The target is a bacterial protein containing an Activator of Hsp90 ATPase homologue 1/2-like C-terminal domain, and the sequence used may cover only that domain. The binder is a helical minibinder of 93 residues. Every structure and binding effect described here is computed, not measured.

Target sequence: MTRTDSGAATVHAAVAEVFAALVDPASRASWLPPAGMTGRIDWFDARAGGGYRMVLAYDDPAGPGKSGGNTDVVEARFVVVEAPTRVVEEVDFVSDDPRFAGTMTMTWTLEAVPSGTLVTITATDVPEGIDGEVHRAAFASTLSQMDAYLRARPGRSGR

Starting binder: SEERMREAFLRRFGSVRELLEVFGRLSPARREAFSPVLDIFLRRRERRGESPDDDSPLSEDDRREFFDLLRAWSAAFGAGGLFLRAFYAAMQQ

The two are predicted to dock like this:
């Protein structure tokens, strides 16, 4: 059974700037982590057949031992990287609960609009345990963060 | 472990007030990050006819649902259980 979840928002930056934020490791580490967390990219290869690995940690200044239990790893594989409008990623979920296991596909599509870029996230083959309302709320949060990141950067068109 | 955390969730929150107290122990940034899950959980309880009062009891099914929603929230960001572990740590304070 295949479930699709989708979310969209206008990001106030040009299509090329949004695309660059999807495929640049420093940008991904800046806007992708949820509020209160920091991301560190271990490796990043923005080509079809490539992918990335990011370590998420809470901003809480715990010592090294506490930091070790206070992190998670995010990995994704790039399936399609079509500048400047489309990125497709695969994410594997490994869990002893089959409701949270499987391989999900995430598609980012970018469309120029008068106020910036309409960014749509479409997830297919979503694990059954990932509640649809929760998932769409996560998309909204992620897009809000990407928008904030891009709006805060100096000189979107030349500084 | 996740099973140990699940057992703790099932036993810990007897009321809405206790759940909100744990949320109150989170930093402002963490409260912001966790808010959508809390909002979804509380709205669903209200749709089922559960009292919104802080003294309202949380059933075992409520606690199980909240655990599953936190797990789903972590998974939605591609993370294994970071939100679960953070909330669990706040429970232990």

The site combines a target helix running through Glu133 to Gln145 with neighbouring strands and loops. It offers nonpolar surface at Pro34, Met37, Tyr58, Phe93, Phe100, Ile130 and Val134, and charges at Asp72, Asp97, Arg99, Asp131 and Glu133. The binder meets it with its third, fourth and fifth helices. Each trial mutates the parent, meaning the best design so far.

The first trial makes Ala72Ile, and predicted binding is greatly diminished. Ala72, in the binder's fourth helix, rests against target Ile130. Isoleucine also reaches Phe100, Asp131 and Val134, but binder Asp68 loses its salt bridge to Arg99, Arg71 its hydrogen bond to Ser95, and Ala76 its contact with His135. The branched side chain probably needs more room than this spot offers.

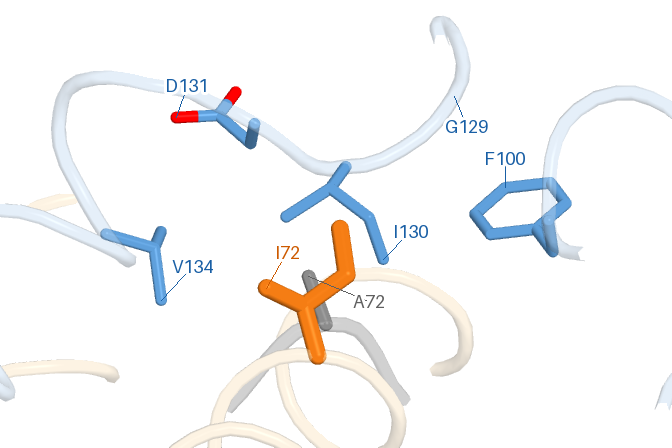
Ala72Ile beside target Phe100, Ile130, Asp131 and Val134, with the old side chain gray, the new one orange and target residues blue. In every panel, a dashed line is a polar contact in that particular model; some don't hold up in repeat predictions, and the text doesn't count them.

The binder bearing Arg30Ile/Ile40Arg is predicted to underperform the parent by a wide margin. Both positions lie in the third helix. Ile30 keeps the contact with target Tyr58 and adds Gly36. Arg40 still lies against Glu133 and Val134 and forms a salt bridge with Glu133, while binder Arg43 loses its own. Swapping nonpolar packing for a competing charge may be costly, though neither mutation is tested alone.

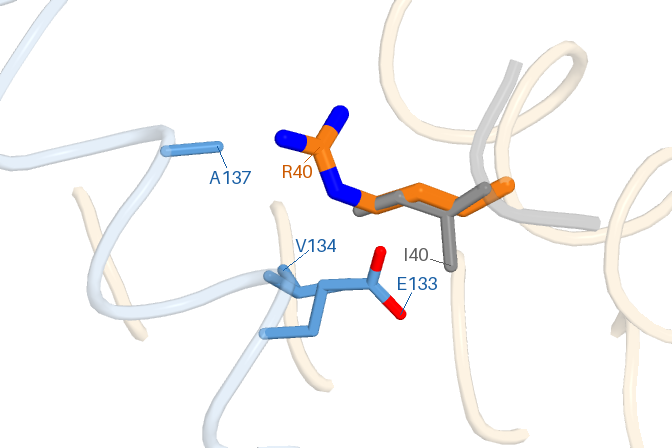
Ile40Arg with target Glu133, Val134 and Ala137.

Ala79Asn/Leu82Tyr keeps modelled affinity at about the parent's level. Asn79, in the loop after the fourth helix, gains hydrogen bonds to the backbone of target Asp92 and Val94. At the start of the fifth helix, Tyr82 retains Met37, Tyr58 and Asp72, but gives up leucine's backbone hydrogen bonds and its packing with Leu56, Asn70 and Thr71. Gains and losses may cancel.

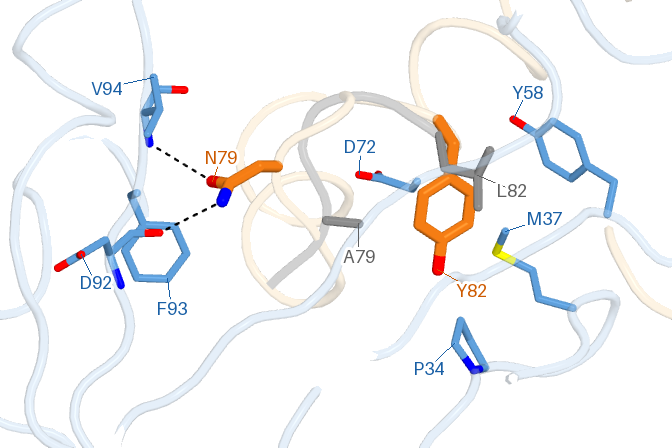
Leu82Tyr and Ala79Asn among target Met37, Tyr58, Asp72, Asp92 and Val94.

Ala72Arg/Arg85His is predicted to make a much looser binder. Arg72 leaves target Ile130 and pairs with Asp131, but also approaches the like charge of Arg99. In the fifth helix, His85 only grazes Asn70, whereas arginine bonded to Asp72 and the Thr71 backbone. Either mutation could be responsible. Still, the Asp68 and Arg71 bonds broken by Ile72 break again, suggesting crowding at position 72.

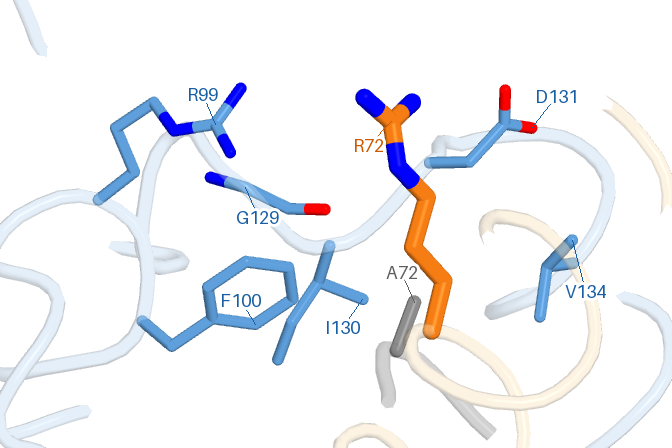
Ala72Arg with target Arg99, Phe100, Gly129 and Asp131.

The Phe77Lys variant outperforms the parent in predicted binding. Phe77, at the end of the fourth helix, packs against target Pro34 and Ala138. Lysine keeps both contacts and adds hydrogen bonds to Ser141, Thr142 and Gln145. The adjoining binder loop trades some of its hold on Asp72 for contact with Met37. A flexible chain seems to suit this partly polar patch better than a rigid ring, and this variant becomes the parent.

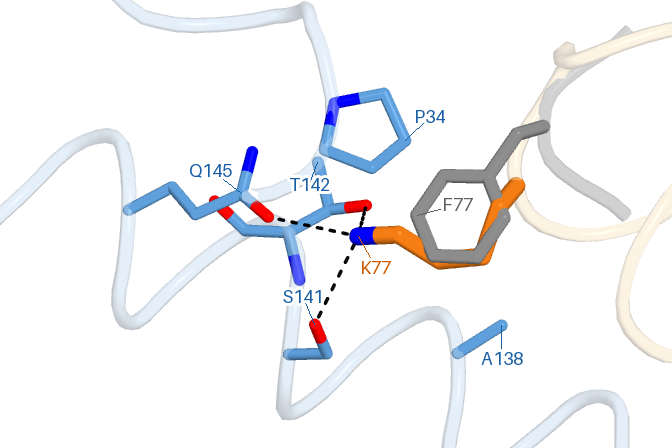
Phe77Lys with target Pro34, Ala138, Ser141, Thr142 and Gln145.

With Lys77Met/Gly81Ala in place, the binder is expected to bind about as well as the parent. Met77 packs against target Pro34, Ala138 and Ser141 without lysine's hydrogen bonds, and Ala81 preserves the loop's backbone bond to Asp72. Unless Ala81 compensates, those hydrogen bonds are not essential. The parent keeps Lys77.

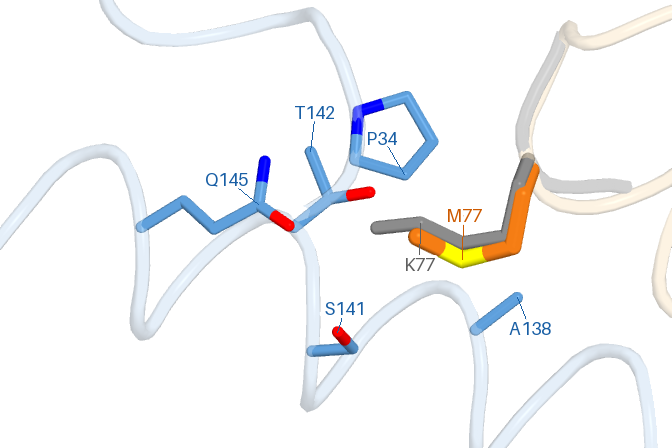
Lys77Met with target Pro34, Ala138 and Ser141.

Ala75Gly/Ala76Asp diminishes predicted binding. In the fourth helix, Ala75 touches target Phe93 and Ile130, while glycine scarcely reaches Phe93. Asp76 keeps the contact with His135 and adds Ala138, but gains no salt bridge. Lost packing, glycine's low helix propensity and a partly buried charge are all plausible causes.

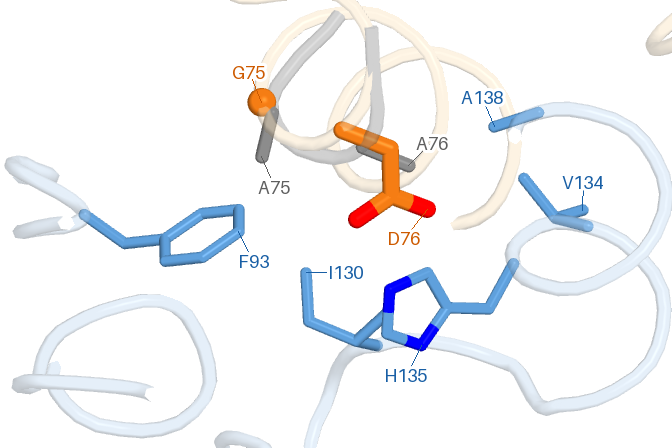
Ala76Asp and Ala75Gly near target Phe93, Ile130, His135 and Ala138.

The binder bearing Ser27His/Lys77Leu performs like the parent in the model. His27, in the loop before the third helix, reaches target Asp60, where serine had no steady contact. Leu77 touches only Pro34 and Ala138, as phenylalanine did. Together with the methionine result, this suggests that removing the ring matters more than adding hydrogen bonds, although both comparisons include a second mutation.

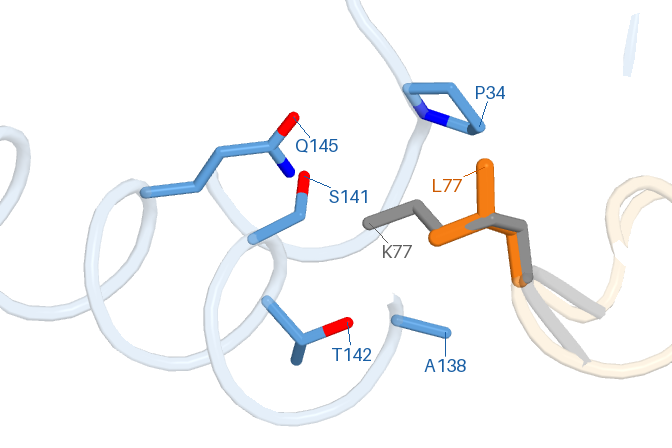
Lys77Leu with target Pro34, Ala138 and Ser141.

Arg47Glu leaves predicted affinity essentially at baseline. In the parent, this third-helix arginine only brushes target Glu133, and glutamate makes no steady contact. The position appears peripheral enough to tolerate a charge reversal.

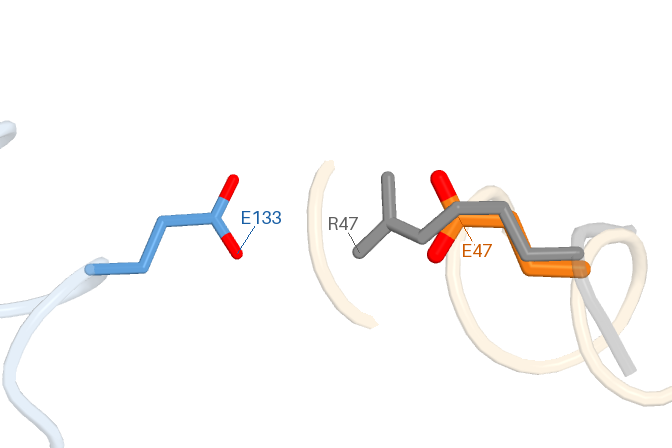
Arg47Glu near target Glu133.

Arg30Gln/Ala75Leu is predicted to make a tighter binder than the parent. Gln30 stays against target Tyr58 but drops arginine's hydrogen bond to the Asp60 backbone, and binder Ala29 now touches Ala35. Leu75 keeps Phe93 and exchanges Ile130 for Phe100. Fitting leucine against these aromatic rings is an appealing explanation, but its share cannot be separated from that of Gln30. Both mutations join Lys77 in the new parent.

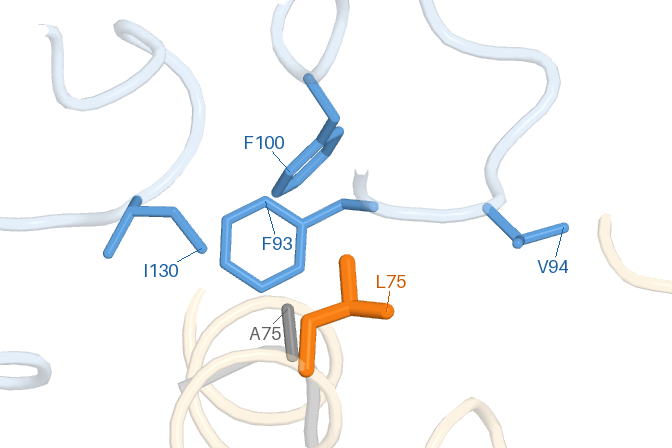
Ala75Leu with target Phe93, Phe100 and Ile130.

The Arg44Lys variant's computed binding parallels the parent's. From the third helix, lysine forms the same salt bridges with target Asp131 and Glu133 as arginine. Either long, positive side chain seems to serve.

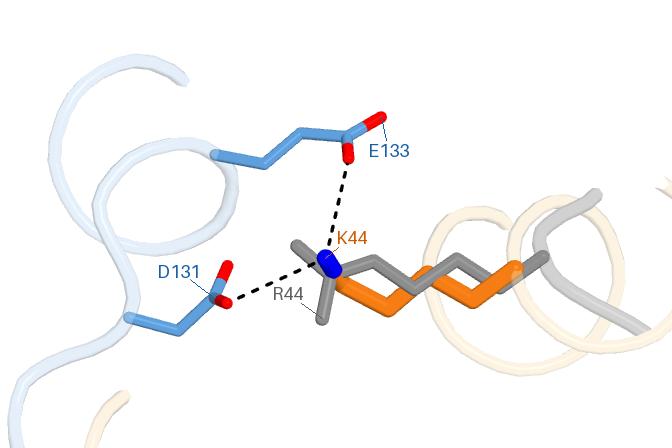
Arg44Lys with target Asp131 and Glu133.

With Ala29Arg in place, the binder is expected to bind much as before. Both side chains touch target Ala35 from the third helix, and arginine finds no additional partner, so its length and charge apparently go unused.

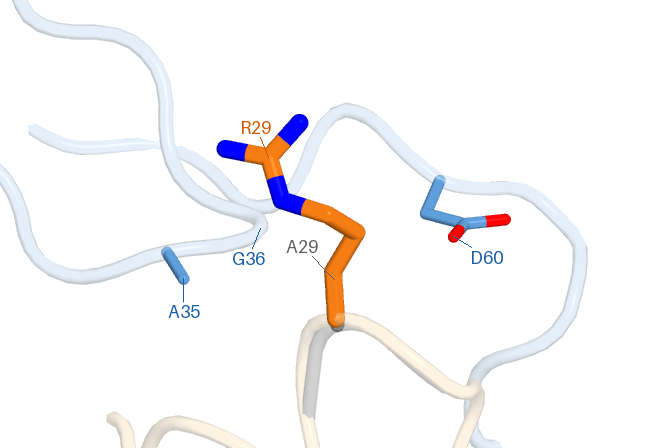
Ala29Arg near target Ala35, Gly36 and Asp60.

Ala29Ser/Gln30Glu preserves predicted binding. Ser29 sits only lightly against target Ala35 and Gly36, while Glu30 holds Tyr58 and adds Pro64. Every residue tried at position 30 touches Tyr58, so that contact alone does not explain the differing outcomes.

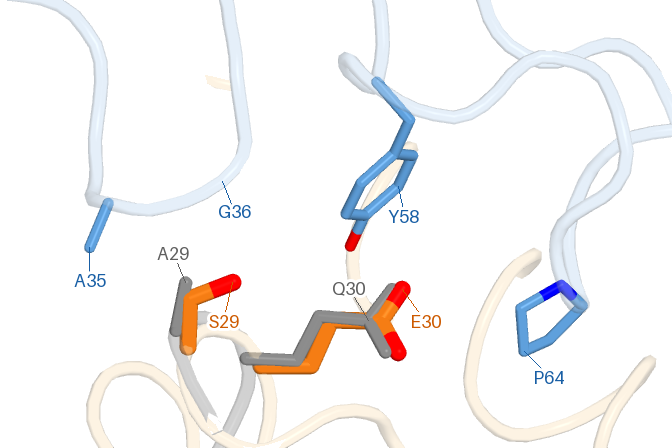
Gln30Glu and Ala29Ser with target Ala35, Gly36, Tyr58 and Pro64.

The binder bearing Leu75Lys/Gly78Leu is predicted to perform on a par with the parent. Lys75 still packs against target Phe93 and Phe100 and adds a hydrogen bond to the Val94 backbone. In the loop, Leu78 meets Phe93, where glycine only skimmed Leu56 and Val74. Lysine's hydrocarbon stem may stand in for leucine, possibly helped by Leu78. Neither mutation is carried forward.

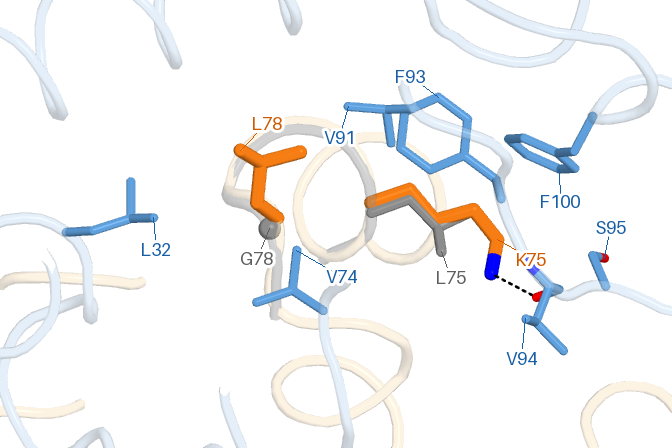
Leu75Lys and Gly78Leu with target Val74, Phe93, Val94 and Phe100.

Arg44Gly/Ala89Tyr lowers modelled affinity relative to the parent. Gly44 forfeits the salt bridges to target Asp131 and Glu133. In the fifth helix, Tyr89 loses alanine's contact with Pro64 and only just reaches Tyr58. The binder shifts on the target, with its Leu69 and Trp73 both leaving Val134. Lost charge pairing, added bulk or both could underlie the decline.

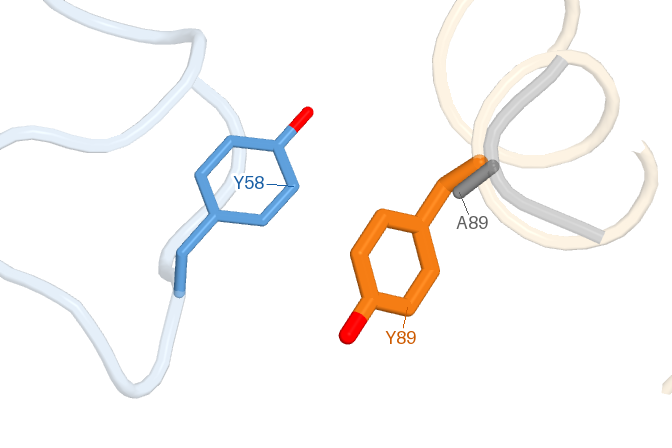
Ala89Tyr near target Tyr58, with the old binder laid onto the new pose.

The best design overall carries Arg30Gln/Ala75Leu/Phe77Lys. It is predicted to bind far better than the starting binder, and its interface is modelled with confidence.

Final binder: SEERMREAFLRRFGSVRELLEVFGRLSPAQREAFSPVLDIFLRRRERRGESPDDDSPLSEDDRREFFDLLRAWSLAKGAGGLFLRAFYAAMQQ

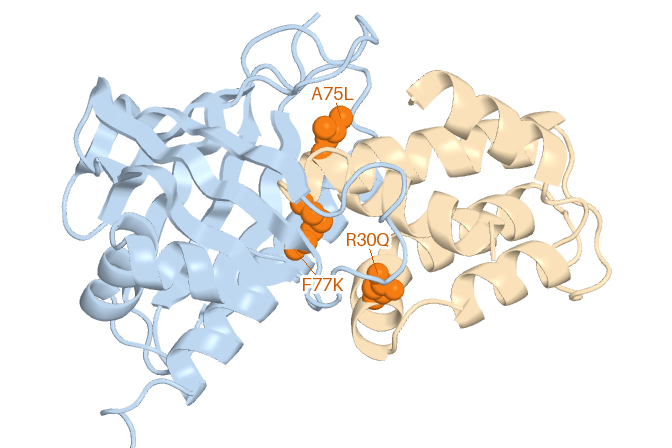
The final complex, with the target pale blue, the binder pale orange and side chains that differ from the start as orange spheres.

The predictions favor a fourth helix that is small where it approaches the target closely and longer where there is room. That means alanine at binder position 72 against target Ile130, and probably at 76. Position 75 suits a chain long enough to meet Phe93 and Phe100, such as leucine or lysine. At 77, beside Pro34 and Ala138, lysine is favored over phenylalanine, with methionine and leucine as apparent alternatives.

Around this core, the best model places binder Ile40, Leu69 and Trp73 against target Val134, and Leu82 and Phe83 against Met37, though these are untested or changed only in pairs. The predictions support retaining a positive side chain at 44 for Asp131 and Glu133, and Arg85 for Asp72. Positions 29 and 47 look permissive, and 30 accepts glutamine or glutamate.

Bulk at position 72 is the clearest thing to avoid. Ile30 with Arg40, Gly75 with Asp76, and Gly44 with Tyr89 are disfavored as pairs. New contacts do not reliably improve predicted binding here, especially when they displace existing ones.